Side-chain replacements in a minibinder against a flavin reductase-like protein

The target was a flavin reductase-like domain-containing protein from Streptomycetaceae, possibly just one domain of it, and the binder was a 63-residue helical miniprotein.

Target: MTRAPGPLVAAEQAEKVKQEARAREAFRRVMGSFPTGVTVVTAPADDGPRGMTCSSLTSVCLQPPTLAVCLRTASSTLAAALRQGGFAVNLLHGGAERAARVFSTDVPDRFALVGWRMSEKGLPLLTEDVCAYAQCEVSRTVEAGDHTMVLGAVIDAGVVPGTPLVYAHRSFRPWDVLPITPERPEGGR

Starting binder: DRTEPYRDLTPRQQQVYVDILIAGGVEPDEARELLAAQMAGDGDALDEMLDIMDRQLRDSILQ

Predicted structure:
């Protein structure tokens, strides 16, 4: 049983809560000014695949090829990735906003709403909504507040045709919103 | 045009957005009406739909 704080302590705690909320909102605005790609991180589980939308992808180093993603510590996708020791990063193409929203939403049967397959390495890969993918083994984790940074050693990766989906200013946009995109004749183009 | 990604939806695509709105706490009939109003060009309906959907991004995207 906790004791109720006195009136002066309660007022000070209320003001601290307000200051922290203002700081979080200011931080969100700053991060909204930083354009990112959009991914769905996927991992297998005994009763079917898991996935969640993630924009915190970063390239860490090339030797060995290593990336990092930050996932909410309580997520079932993180739990599945850690249990399996592996995960995939599915980079969404410019037309895939719907997939980004499905995997950020508590809709039933998320994977019934998208094209996907199990890879030969036992990881779920999206098939219709991606412009690139990376299959990873979990290397290290770092807990940070309510998130866990997961370093992945990249064991397989690929690119498919398509431009990336971009998220900035709290909105999704395809990368190629420019008026004119020049032709690139590489490989007979 | 902010409405373009949400127009000309196939029936399957429409159901995905309805499901997203329901997951955001909207009753099924209201979700369908909200999507239909947005598809008919109602900008207030678009803003409401985006507000509901964007709140769900918070656990996945830190912006």
């Amino acid at each position: 049983m906790t004791r109720a704080p006195g009136p002066l302590v309660a007022a000070e705690q209320a003001e601290k809560v307000k200051q922290e909320a203002r700081a979080r909102e200011a931080f969100r605005r700053v991060m909204g000014s930083f354009p990112t790609g959009v991914t769905v991180v996927t991992a297998p589980a005994d009763d079917g695949p898991r996935g969640m939308t993630c924009s915190s992808l970063t390239s860490v180093c090339l030797q060995p090829p290593t990336l990092a993603v930050c996932l909410r510590t309580a997520s079932s996708t993180l739990a599945a990735a850690l249990r399996q020791g592996g995960f995939a990063v599915n980079l969404l193409h410019g037309g895939a906003e719907r997939a980004a929203r499905v995997f950020s939403t508590d809709v039933p049967d998320r994977f019934a709403l998208v094209g996907w397959r199990m890879s030969e390495k036992g990881l779920p890969l999206l098939t219709e909504d991606v412009c690139a993918y990376a299959q990873c083994e979990v290397s290290r984790t770092v807990e940070a507040g309510d998130h866990t940074m997961v370093l992945g050693a990249v064991i397989d990766a690929g690119v498919v045709p398509g431009t990336p989906l971009v998220y900035a200013h709290r909105s999704f946009r395809p990368w190629d919103v420019l008026p004119i995109t020049p032709e690139r004749p590489e490989g007979g183009r | 045009d902010r409405t373009e990604p949400y127009r000309d939806l196939t029936p399957r695509q429409q159901q995905v957005y309805v499901d997203i709105l329901i997951a955001g706490g909207v009753e099924p009939d209201e979700a369908r009406e909200l999507l239909a109003a947005q598809m008919a060009g109602d900008g207030d309906a678009l803003d409401e739909m985006l507000d509901i959907m964007d709140r769900q991004l918070r656990d996945s995207i830190l912006q």

All structures here, and all gains, losses and ties, were computed rather than measured. Residues are the binder's unless assigned to the target.

Initially, helix 1 lay against target R98, R101, T105 and V107. On helix 3, D54 paired with target R101, L57 touched target Y167 and F172, and R58 sat by target R28. The tail reached target M31, T53, S55 and H147. Each trial was compared with the best design so far, the template.

Trial 1. With V16D, the binder was predicted to grip the target far worse. V16, on helix 1, had rested against target R98. Aspartate might seem a natural partner for arginine, but no reliable pose emerged, suggesting that this spot needed a nonpolar surface.

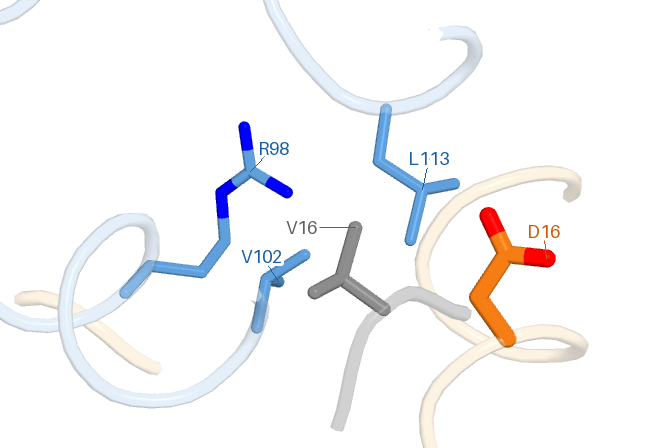
V16D with target R98, V102 and L113; in the close-ups the old side chain is gray, the new one orange and target residues blue. These views use one predicted model apiece and draw its polar contacts as dashes; the text goes by what most predictions agree on, which may be fewer bonds.

Trial 2. When it came to R58E, on helix 3, predicted binding got far better. The arginine had crowded the like charge of target R28, whereas glutamate formed a salt bridge with target R170, so repulsion apparently gave way to attraction. The binder also shifted: Q13 and V16 left target R98, and R12 gained a salt bridge with target D109. This became the template.

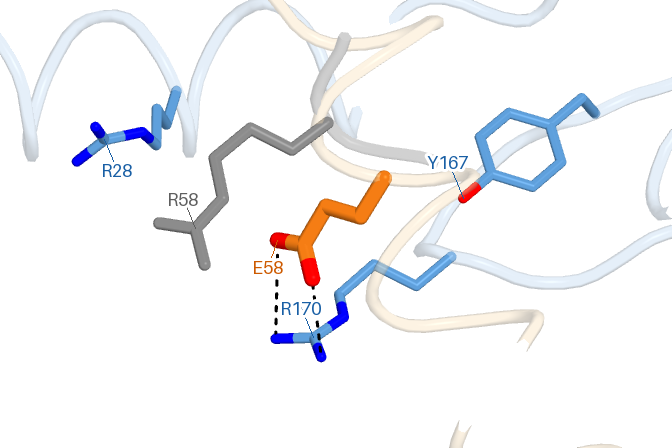
R58E with target R28, Y167 and R170.

Trial 3. If P5W, R12L and D54Y were made together, binding was expected to be far poorer. W5, in the opening loop, leaned more fully on target R98, and Y54 reached target F172 and the backbone of target R170. However, L12 and Y54 gave up the salt bridges to target D109 and R101, respectively. The added packing probably could not repay those losses, though the blame could not be apportioned.

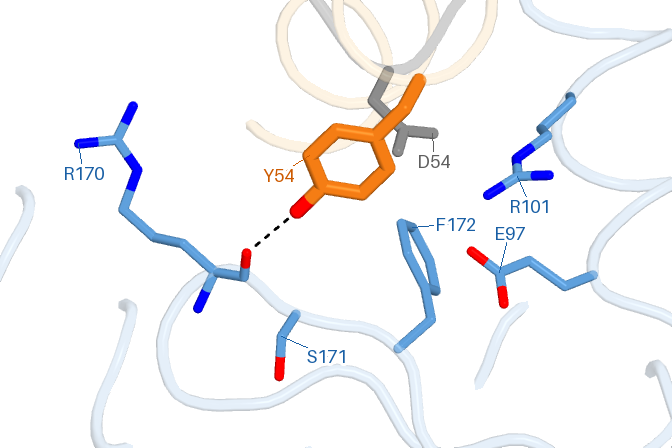
D54Y with target E97, R101, R170, S171 and F172.

Trial 4. The R12E variant's modelled binding underperformed the template by a wide margin. On helix 1, R12 had paired with target D109 and lain against target A112, while glutamate found no lasting partner. With the leucine of trial 3, this suggested that the acidic target residue called for a positive charge opposite it.

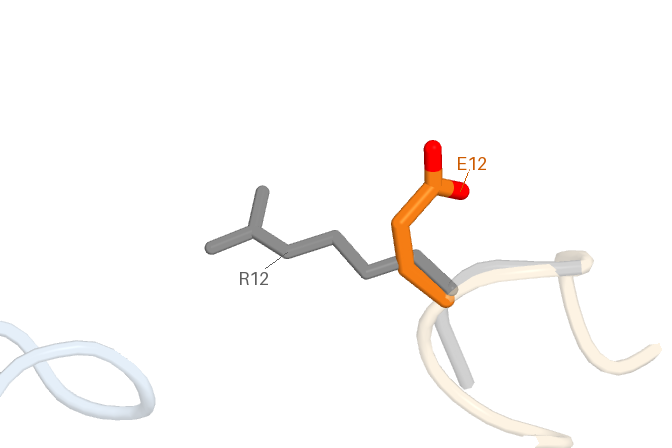
R12E, with the old binder laid onto the new pose and no target residue near enough to draw.

Trial 5. With L50F and E58F, both on helix 3, the predicted grip was far worse. F50 met target R101 as the leucine had. F58 lay against target Y167 and R170 but could form no salt bridge. Losing that charge was a plausible cause, although the extra bulk at position 50 may have contributed.

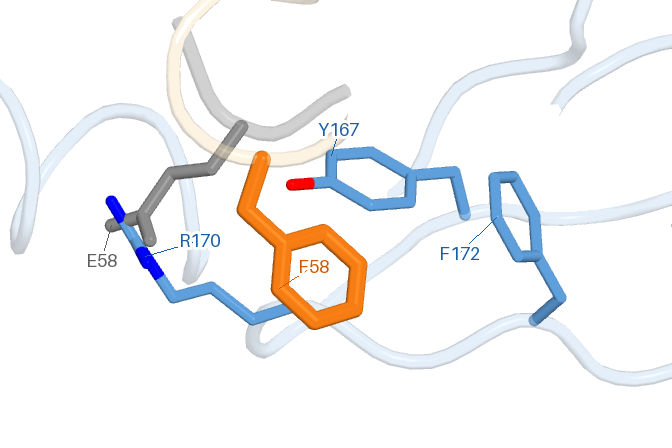
E58F with target Y167, R170 and F172.

Trial 6. As for M53Y and Q56Y, on helix 3, computed binding got far worse. Y53 kept contact with target R101 but not V102. Y56 rested on target S104 and T105, without the glutamine's hydrogen bond to the latter. Two large rings may have been too much for this closely fitted face.

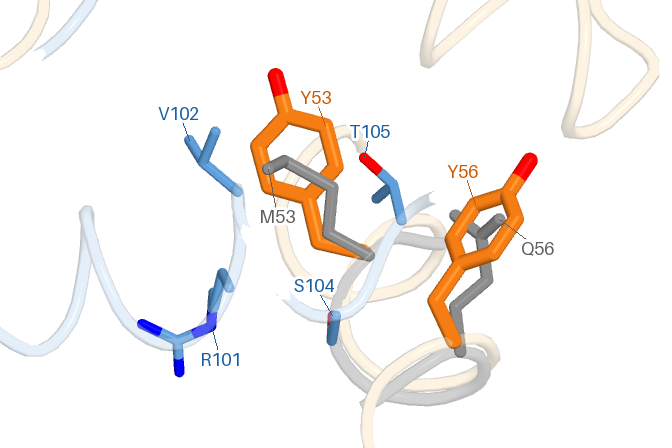
M53Y and Q56Y with target R101, V102, S104 and T105.

Trial 7. If L62V was made, binding was predicted to be comparable, and the template stayed. This tail residue traded target M31 and Y167 for target F27 and H147, while neighbouring Q63 picked up target M31 and T36. The tail seemed able to rearrange around a smaller hydrophobic side chain.

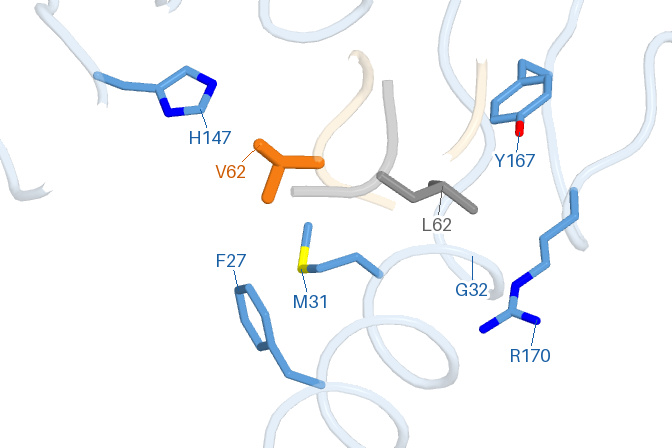
L62V with target F27, M31, G32, H147, Y167 and R170.

Trial 8. The M53E and Q56S variant fell far short of the template in predicted binding. E53 lost the methionine's contacts with target R101 and V102 and only grazed target R170, while the short S56 no longer reached target T105. The binder moved, and D54 lost its salt bridge to target R101. Even on this arginine-rich surface, an added acid did not guarantee a gain.

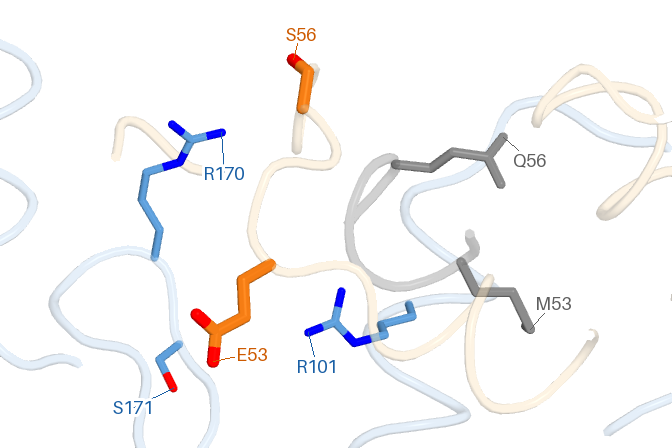
M53E and Q56S with target R101, R170 and S171, the old binder laid onto the new pose.

Trial 9. With Y6W, E58S and I61V, the binder was expected to grip worse. W6 met target R98 much as tyrosine had, but S58 surrendered the salt bridge to target R170. In the tail, I61 had nestled among target T53, S55 and Y167, whereas valine just brushed the serine. Either shortened side chain could have accounted for the decline.

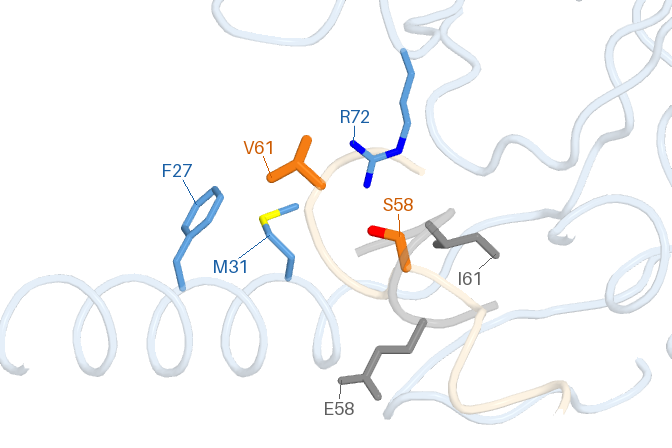
I61V and E58S with target F27, M31 and R72, the old binder laid onto the new pose.

Trial 10. When it came to Y6S, in the opening loop, modelled binding got worse. The tyrosine had lain against target R98, and serine made no persistent contact. A new hydrogen bond from the T3 backbone to target R101 did not compensate. The ring probably offered useful packing, or helped to hold the loop in place.

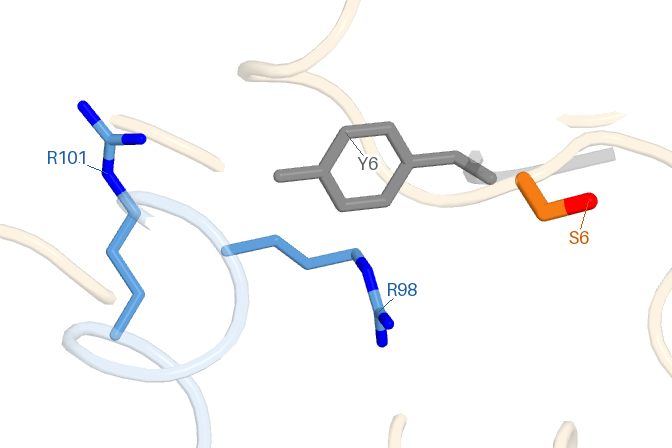
Y6S with target R98 and R101.

Trial 11. If L57I was made, predicted binding was comparable, so leucine was retained. Both isomers reached from helix 3 to target S104 and F172, with isoleucine exchanging target T53 for R101 and Y167. This partly aromatic patch appeared to accept either shape.

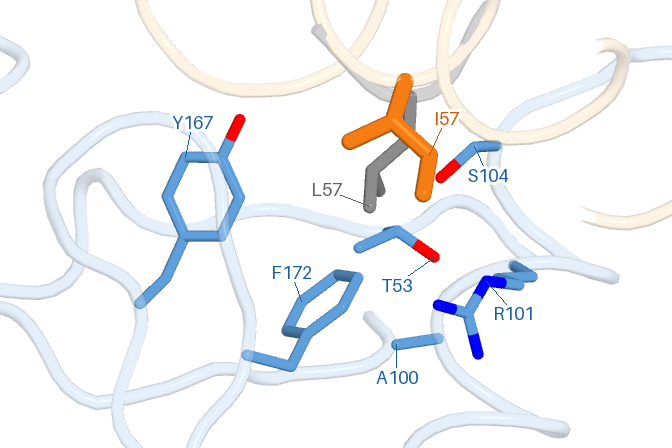
L57I with target T53, A100, R101, S104, Y167 and F172.

Trial 12. The Q13L variant's computed binding underperformed the template. Leucine preserved the packing of helix 1 on target A112 and L113, but could not reproduce the glutamine's hydrogen bond to the backbone of target A112. That bond was probably worth more than the added hydrophobicity.

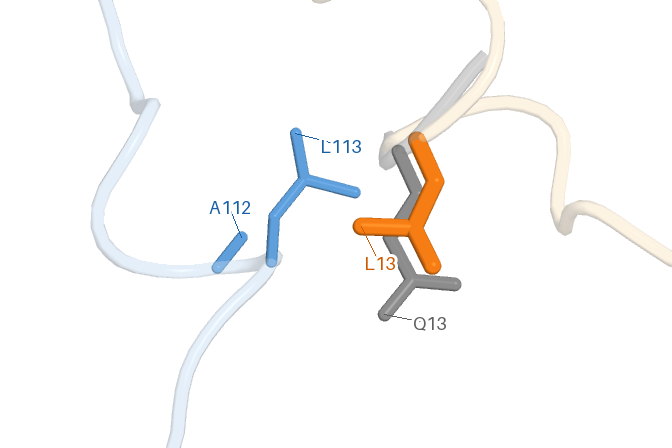
Q13L with target A112 and L113.

Trial 13. With D59K and I61L, the binder was predicted to grip better. L61 kept the isoleucine's contacts with target T53, S55 and Y167 and added target C54. At the end of helix 3, K59 only skimmed target R72, losing a backbone hydrogen bond. The leucine's fuller fit was the likelier explanation, but neither replacement was tested alone. Both entered the template.

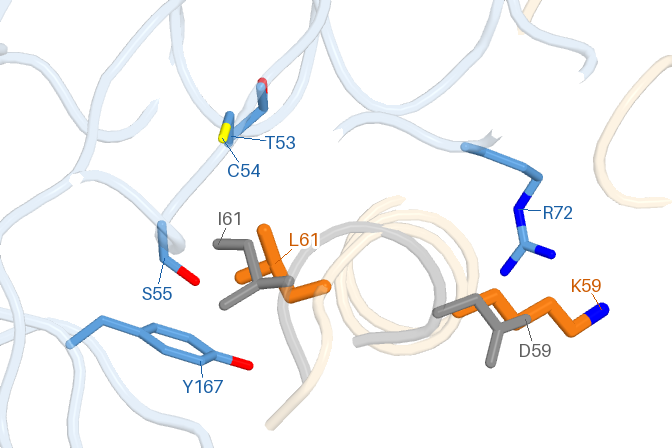
I61L and D59K with target T53, C54, S55, R72 and Y167.

Trial 14. As for Q38I, M53Q and S60N, predicted binding got better. Position 38, on helix 2, made no stable target contact before or after. Q53 stayed against target R101, let go of target V102 and hydrogen-bonded through its backbone to target S104. N60 bonded to the backbone of that same target serine, which S60 had hardly reached. These bonds may have outweighed the lost packing, including that of Y6 on target R98, though no single replacement could be credited. All three were carried forward.

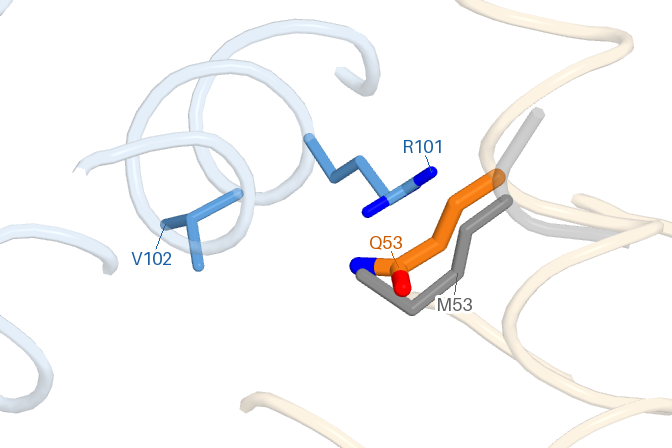
M53Q with target R101 and V102.

Trial 15. If Q56N and Q63V were made, binding was expected to be comparable, and the template stood. N56 gained a hydrogen bond to target T105, while the terminal V63 lost one to the backbone of target M31 and packed against target R28 and M31. Elsewhere, E58 recovered its salt bridge to target R170, but L61 lost target T53 and C54. Gains and losses seemed to cancel.

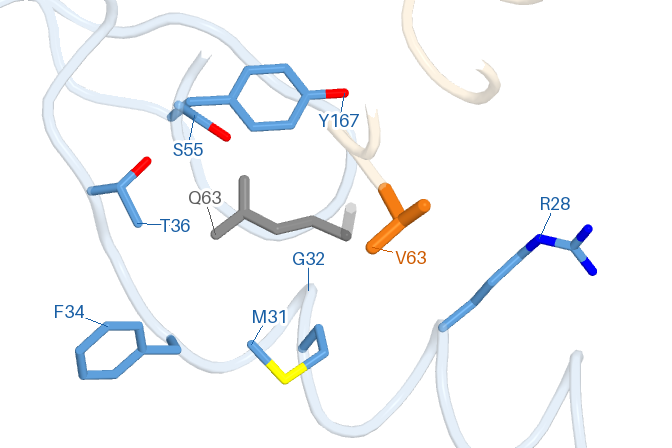
Q63V with target R28, M31, G32, F34, T36, S55 and Y167.

The best design came from trial 14 and carried Q38I, M53Q, R58E, D59K, S60N and I61L. It had a confidently modelled interface and was predicted to bind far better than the start.

Final binder: DRTEPYRDLTPRQQQVYVDILIAGGVEPDEARELLAAIMAGDGDALDEMLDIQDRQLEKNLLQ

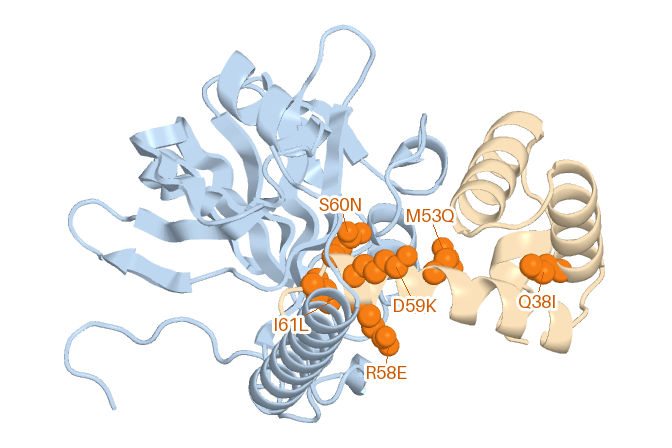
The final complex, with the target pale blue, the binder pale orange and side chains that differ from the start as orange spheres.

On helix 1, the predictions favored arginine at 12 opposite target D109, glutamine at 13 to bond with the backbone of target A112, and nonpolar valine at 16, finally against target D109, R110 and L113. On helix 3, they favored glutamate at 58 near target R170, although that salt bridge was absent from the final model, and aliphatic leucine or isoleucine at 57 against target F172. Less certainly, because they were changed only in groups, they favored aspartate at 54 facing target R101, neutral amides at 53 and 60 beside target S104, and leucine at 61 against target T53, C54, S55 and Y167. Position 62 accepted leucine or valine.

The predictions argued against acids at 12 or 16, arginine at 58, leucine at 13 and serine at 6. They also disfavored paired tyrosines at 53 and 56, glutamate and serine at those positions, and combinations that traded salt bridges for hydrophobic bulk.